The binder covers a surface of loop and strand on a DUF1840 domain-containing protein from Burkholderiaceae, where hydrophobic side chains lie beside two arginines and exposed backbone.

Target sequence: MLVKFHSNATPDVVMLRDLAGYLLGIIGKRIGSRGVILHDEVGTAIDRLETVLKEDERIAYEHGAVYHPLSRTAEPSGMGLQSRALPFLDMLREARRKDADIIWSA

Starting nanobody (VHH) sequence: QVQLVESGGGLVQPGGSLRLSCAASGFTISSYIMTWVRQAPGKGPEWIATILSSGYAMYADSTKGRFTISRDNAKNTLYLQMTSLKPEDTALYYCARLKSFDGEDPDIDYRGPGTQVTVSS

The predicted pose of the binder on its target:
Amino acid sequence: MLVKFHSNATPDVVMLRDLAGYLLGIIGKRIGSRGVILHDEVGTAIDRLETVLKEDERIAYEHGAVYHPLSRTAEPSGMGLQSRALPFLDMLREARRKDADIIWSA
Amino acid sequence: QVQLVESGGGLVQPGGSLRLSCAASGFTISSYIMTWVRQAPGKGPEWIATILSSGYAMYADSTKGRFTISRDNAKNTLYLQMTSLKPEDTALYYCARLKSFDGEDPDIDYRGPGTQVTVSS
């Protein structure tokens, strides 16, 4: 099942529900059937996501690919969390720059 | 003091139309997420429509295409235009200011007492 993120600031971002649920969880949101990241929540969301991505990358570096927290995903081996999260992170950055909300629907 | 007061409900025949109003005081509605929710007798609350501070609107599937949320910032008033009304639309309709919107239901911090809509032949 696909989840679509929409903002006036950027083109839509679409991803599988499992990834969407994980990324939303990092920023303190529950996926449900739909929701909103308010323009004034976007800055905190960026900070939380960047922190987790940096820590995930550090753990993977220290323990190798076998111990990477998301190595259990069905994604190709070249698609780490940082690569899969980048379109969403870019959307958050553009939304912050343009003071825009982000909505999603599943 | 935050206050929300709904009006415009009433008795209407199937296929009819109504416009609900929600007068807000104590805050500026365009700075918040505003929502319409309904509750039918013996049922839980049902989210209907939400308007973001940007003016972007979202709708529940059950009412999509028939209901329109809007606001008049000069009057600090939220509206719900309802068309093609059905008996299953019978409920108490209330407006609300949201704290957040994620998961299954909106998180409401203030709501009005509601206005009754009854759709009956």

The structures and binding effects described here may be plausible, but all are computed rather than measured. Numbering is sequential along each chain, not by an antibody scheme. Each design makes one change to the template, the best binder so far.

## Design 1: Asp102Tyr

Asp102 in CDR3 forms a salt bridge with target Arg30, hydrogen-bonds to its backbone, and touches target Lys29 and Trp104. How does tyrosine fare here?

Result: The change is computed to be strongly unfavorable, and no reliable pose emerges. Lost charge and added bulk probably both count.

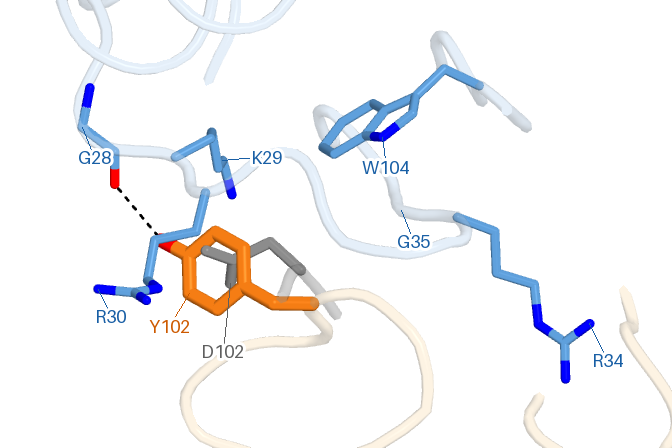
Asp102Tyr, with the old side chain gray, the new one orange, and target residues, including Lys29, Arg30 and Trp104, blue. Only one of the repeated predictions is pictured each time, with dashes for its possible hydrogen bonds; the discussion ignores those that don't recur across predictions.

## Design 2: Glu104Leu

Glu104 in CDR3 only grazes target Gly32 and Ser33. What happens with leucine?

Result: This design underperforms badly in silico, with no dependable pose. A hydrocarbon side chain presumably has little to offer this polar loop.

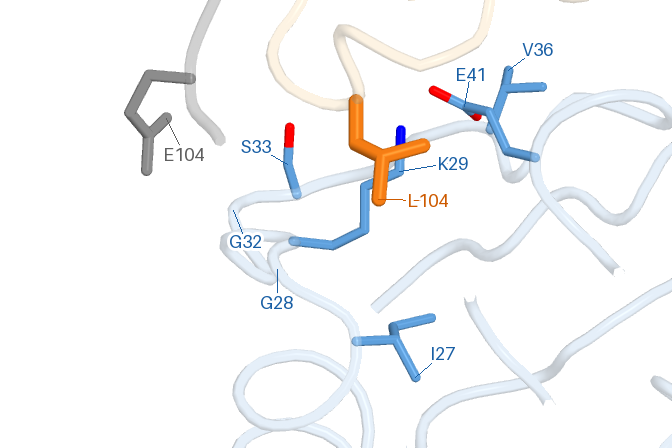
Glu104Leu laid onto the template's pose, near target Gly32 and Ser33.

## Design 3: Leu52Ser

Leu52 in CDR2 rests against target Val36 and Asp101. What does a small polar residue do here?

Result: Serine is computed to be highly unfavorable. The binder's placement becomes uncertain, plausibly because serine cannot supply leucine's hydrophobic cover.

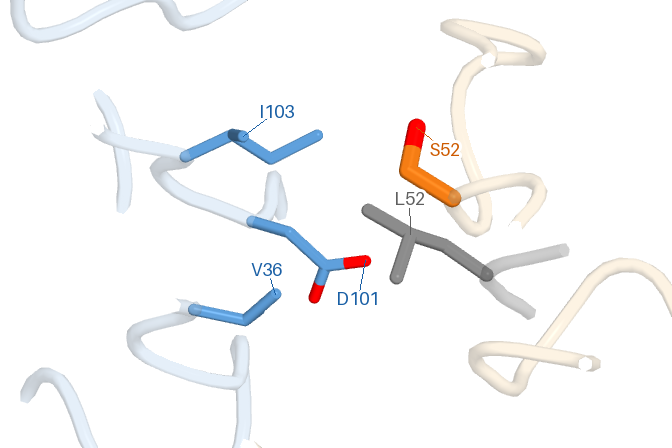
Leu52Ser beside target Val36, Asp101 and Ile103.

## Design 4: Phe101Gln

Phe101 in CDR3 lies against target Arg34 and Val36, and its backbone hydrogen-bonds to that of Val36. How does glutamine compare?

Result: It underperforms by a wide margin in silico and yields no trustworthy pose. The backbone bond remains chemically possible, so lost ring packing is the likelier cause.

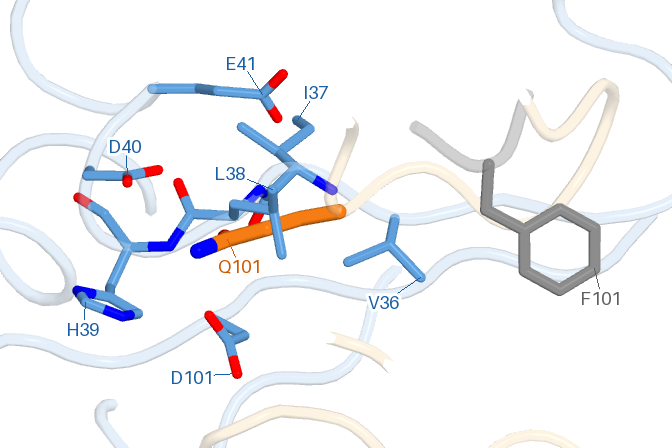
Phe101Gln laid onto the template's pose, near target Val36, Ile37 and Leu38.

## Design 5: Ile33Trp

Ile33 in CDR1 contacts target Leu38. What follows from a larger hydrophobic side chain?

Result: Tryptophan is computed to be very unfavorable. No clear binding arrangement emerges, suggesting too little room for its rings.

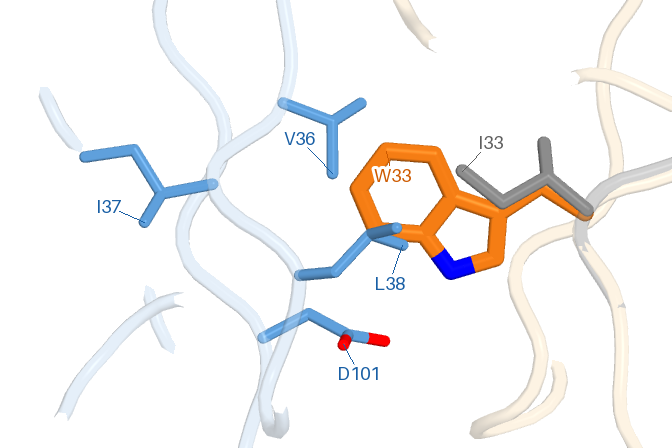
Ile33Trp laid onto the template's pose, near target Val36 and Leu38.

## Design 6: Tyr56Trp

Tyr56 in CDR2 sits against the target strand residues His6 and Ile103. How does a different aromatic residue fare?

Result: The design underperforms in silico, and its pose is uncertain. The wider indole may fit this surface less well.

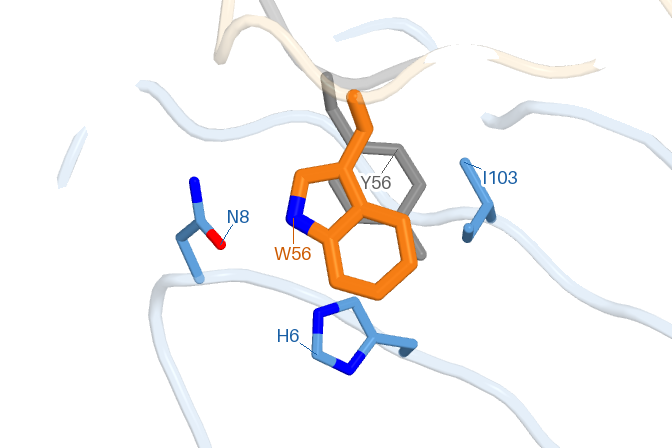
Tyr56Trp with target His6, Asn8 and Ile103.

## Design 7: Glu104Asp

The binder's Glu104 makes only glancing contact with target Gly32 and Ser33. What does shortening it by one carbon do?

Result: Aspartate outperforms glutamate in silico and enters the template. It nestles against both residues, hydrogen-bonding to target Ser33 and to the backbone of Ser33 and Arg34. The shorter chain seems to put the carboxylate where this loop can hold it.

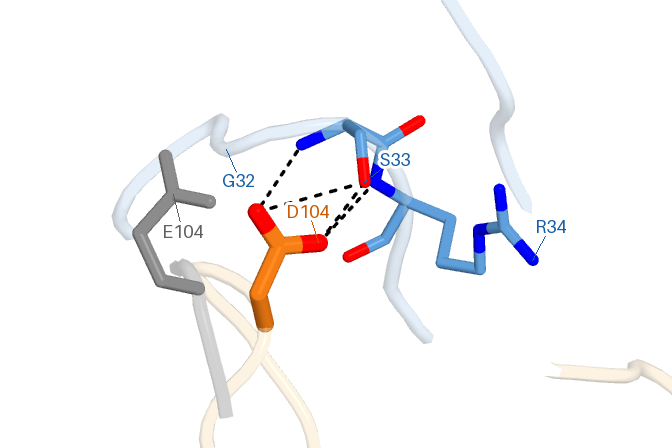
Glu104Asp with target Gly32, Ser33 and Arg34.

## Design 8: Ser54His

Ser54 in CDR2 brushes target Asn8 and Asp101. What is the effect of histidine?

Result: The change is computed to be unfavorable. Histidine meets the same residues just as lightly, so the contacts do not explain the decline.

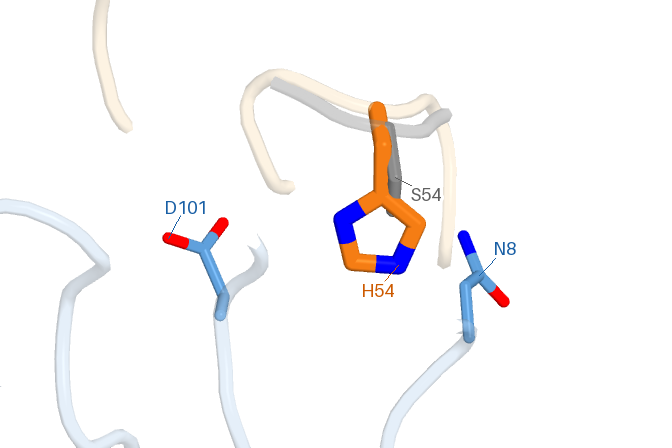
Ser54His near target Asn8 and Asp101.

## Design 9: Ile108Phe

Ile108 in CDR3 has no lasting contact with the target. How does phenylalanine compare?

Result: It is computed to be favorable and joins Asp104 in the template. Phe108 has no lasting target contact either. Elsewhere, binder Tyr56 gains contact with target His6, Phe101 with target Gly35, and Asp102 a backbone hydrogen bond to target Arg30, while Leu52 loses target Val36. The effect may be indirect, through the shape of CDR3.

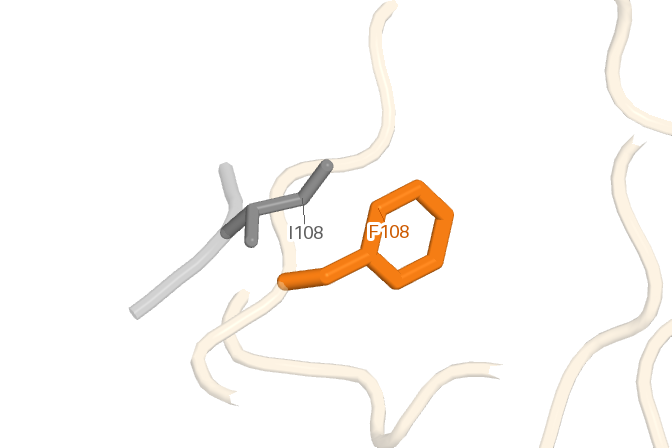
Ile108Phe, with no target residue close enough to be drawn.

## Design 10: Phe101Tyr

The binder's Phe101 now covers target Arg34, Gly35 and Val36. What does adding a hydroxyl do?

Result: Tyrosine greatly underperforms in silico, although it keeps this packing and the backbone bond to Val36. Binder Ser53 gains a hydrogen bond to target Asp101, but framework Asp61 loses its salt bridge with target Arg34. The hydroxyl may disturb that arginine.

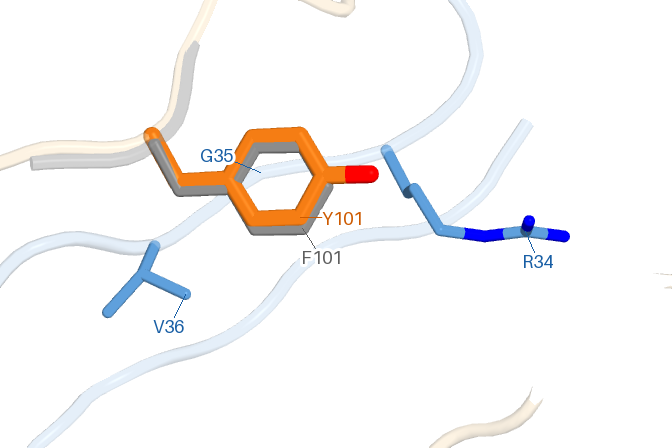
Phe101Tyr with target Arg34, Gly35 and Val36.

## Design 11: Ser54Gly

In this template, Ser54 rests on target Asn8. What happens without its side chain?

Result: Glycine is computed to be unfavorable. Contact with Asn8 becomes faint, though binder Ser53 gains a hydrogen bond to target Asp101. Reduced packing or a more flexible CDR2 could be responsible.

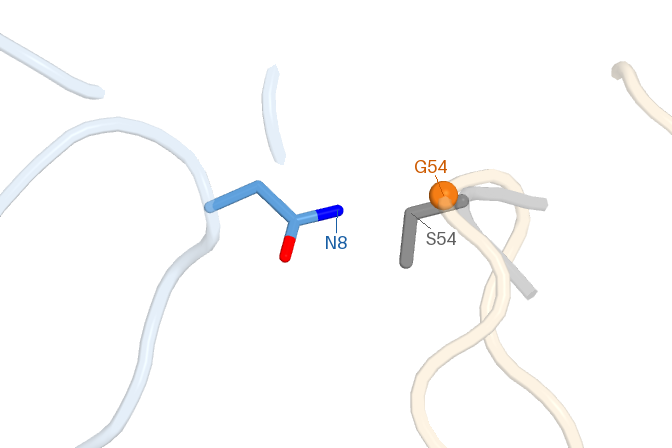
Ser54Gly beside target Asn8.

## Design 12: Asp102Val

The binder's Asp102 holds target Arg30 through hydrogen bonds and a salt bridge, and touches target Lys29 and Trp104. How does a compact nonpolar residue fare?

Result: Valine underperforms severely in silico, giving no reliable pose. Since it is small, the missing carboxylate looks more important than bulk.

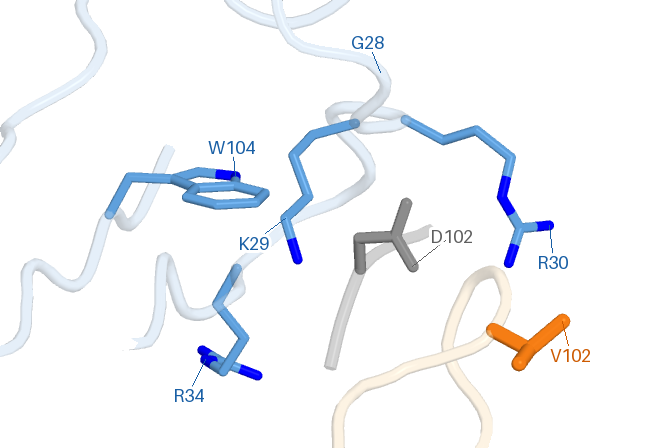
Asp102Val laid onto the template's pose, near target Lys29, Arg30 and Trp104.

## Design 13: Asp102Asn

Asp102 offers target Arg30 both hydrogen bonding and negative charge. What does its neutral counterpart, asparagine, do?

Result: The change is computed to be strongly unfavorable. Asn102 keeps the hydrogen bonds and touches target Lys29, but loses the salt bridge and the packing against target Arg30 and Trp104. Binder Asp104 gains a salt bridge and a backbone bond with target Arg34, evidently too little compensation. All three replacements point to a need for charge at position 102.

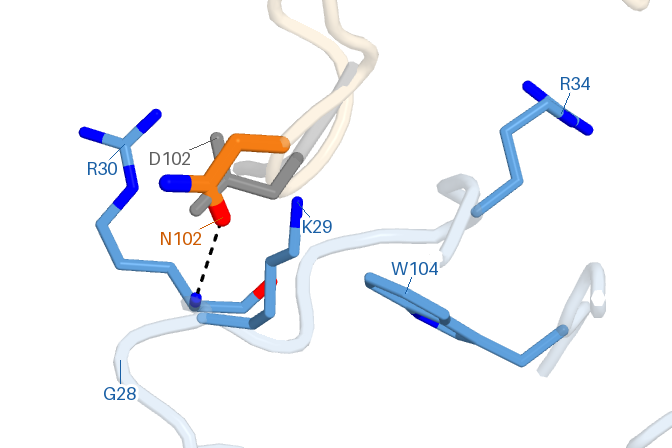
Asp102Asn with target Lys29, Arg30, Arg34 and Trp104.

## Design 14: Asp104Glu

The binder's Asp104 touches target Gly32 and hydrogen-bonds to target Ser33 and Arg34. How does glutamate compare with Phe108 present?

Result: It underperforms heavily in silico, with no settled pose. The charge is unchanged, which implicates side-chain length.

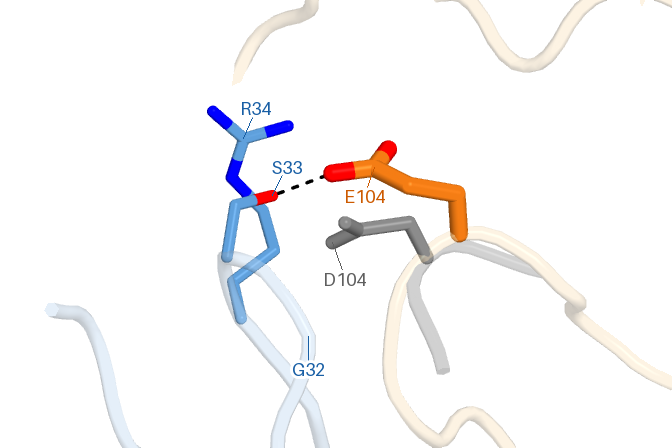
Asp104Glu with target Gly32, Ser33 and Arg34.

## Design 15: Ile33Pro

Ile33 in CDR1 now contacts target Leu38 and Asp101. What does proline do here?

Result: Proline is computed to be highly favorable and is carried into the template. It touches only target Leu38. Binder Leu52 picks up target Asp101 and releases target Ile103, while Asp102 loses its packing against target Arg30. These shifts hardly explain so large a gain; proline may fix the backbone in a suitable shape.

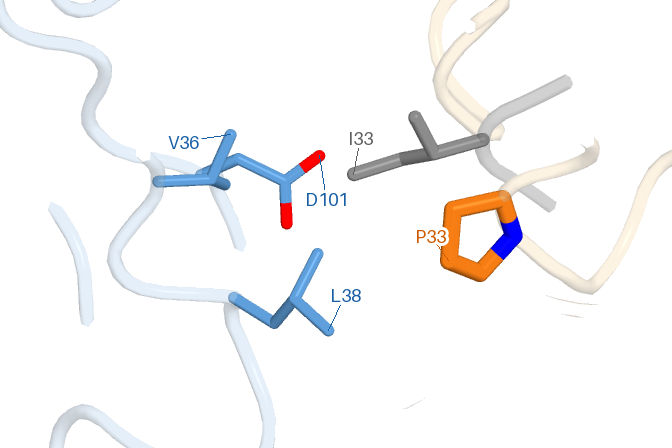
Ile33Pro with target Val36, Leu38 and Asp101.

## Design 16: Asp105Glu

Asp105 in CDR3 forms a salt bridge with target Arg30. What is the effect of a longer acid?

Result: The change is computed to be roughly neutral, and the template keeps Asp105. Glutamate makes the same salt bridge, which apparently tolerates either length.

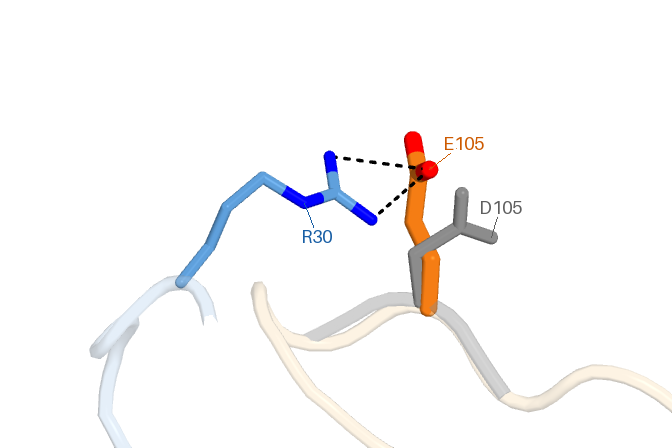
Asp105Glu beside target Arg30.

## Design 17: Asp104Glu

The binder's Asp104 still engages target Gly32, Ser33 and Arg34. How does glutamate fare in a template containing Pro33?

Result: This design underperforms in silico. Glu104 retains the packing and hydrogen bonds with target Ser33, but loses Gly32 and the bond to the Arg34 backbone. The longer chain seems to fit only part of the site.

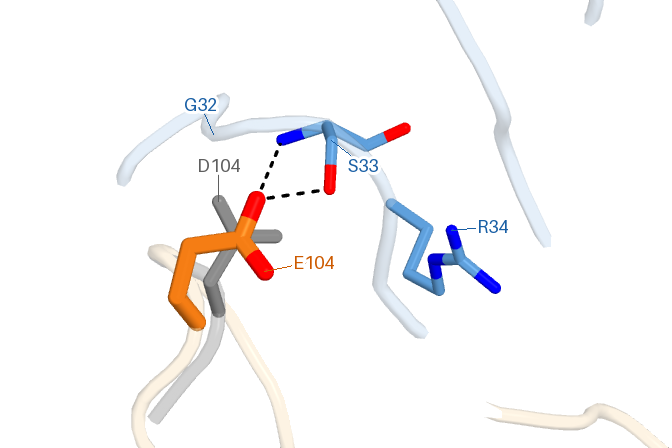
Asp104Glu near target Gly32, Ser33 and Arg34.

## What the target wants

The best design is Design 15, which combines Ile33Pro, Glu104Asp and Ile108Phe and far outperforms the start in silico, with a confidently predicted interface.

Final sequence: QVQLVESGGGLVQPGGSLRLSCAASGFTISSYPMTWVRQAPGKGPEWIATILSSGYAMYADSTKGRFTISRDNAKNTLYLQMTSLKPEDTALYYCARLKSFDGDDPDFDYRGPGTQVTVSS

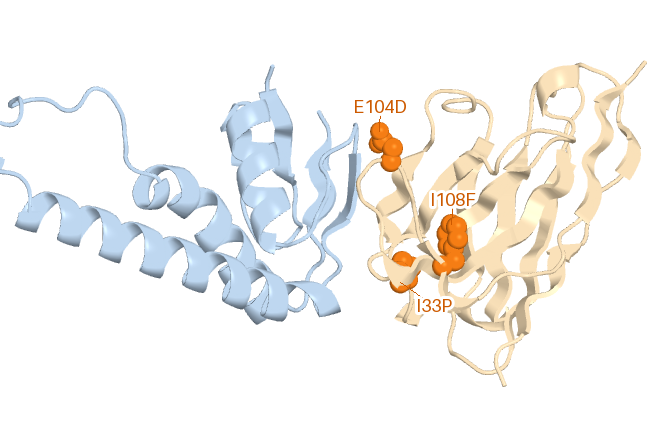
The whole final complex, with the target pale blue, the binder pale orange, and the side chains from Ile33Pro, Glu104Asp and Ile108Phe as orange spheres.

The predictions favor an acidic CDR3 along the target stretch from Lys29 to Arg34. Binder Asp102 and either acid at 105 pair with target Arg30, whose backbone bonds to that of binder Gly103. The short Asp104 fits against target Gly32 and Ser33, and framework Trp47 and Asp61 meet target Arg34.

They also favor closely fitted hydrophobic groups: binder Phe101, Leu52 and Met58 around target Val36, Tyr56 on target His6 and Ile103, and a compact Pro33 on target Leu38. Serine is preferred at binder position 54, and phenylalanine at 108, probably for indirect reasons.

In the binder, the predictions argue against removing the charge at 102, lengthening the acid at 104 or making it nonpolar, adding polarity at 52 or 101, and placing tryptophan at 33 or 56.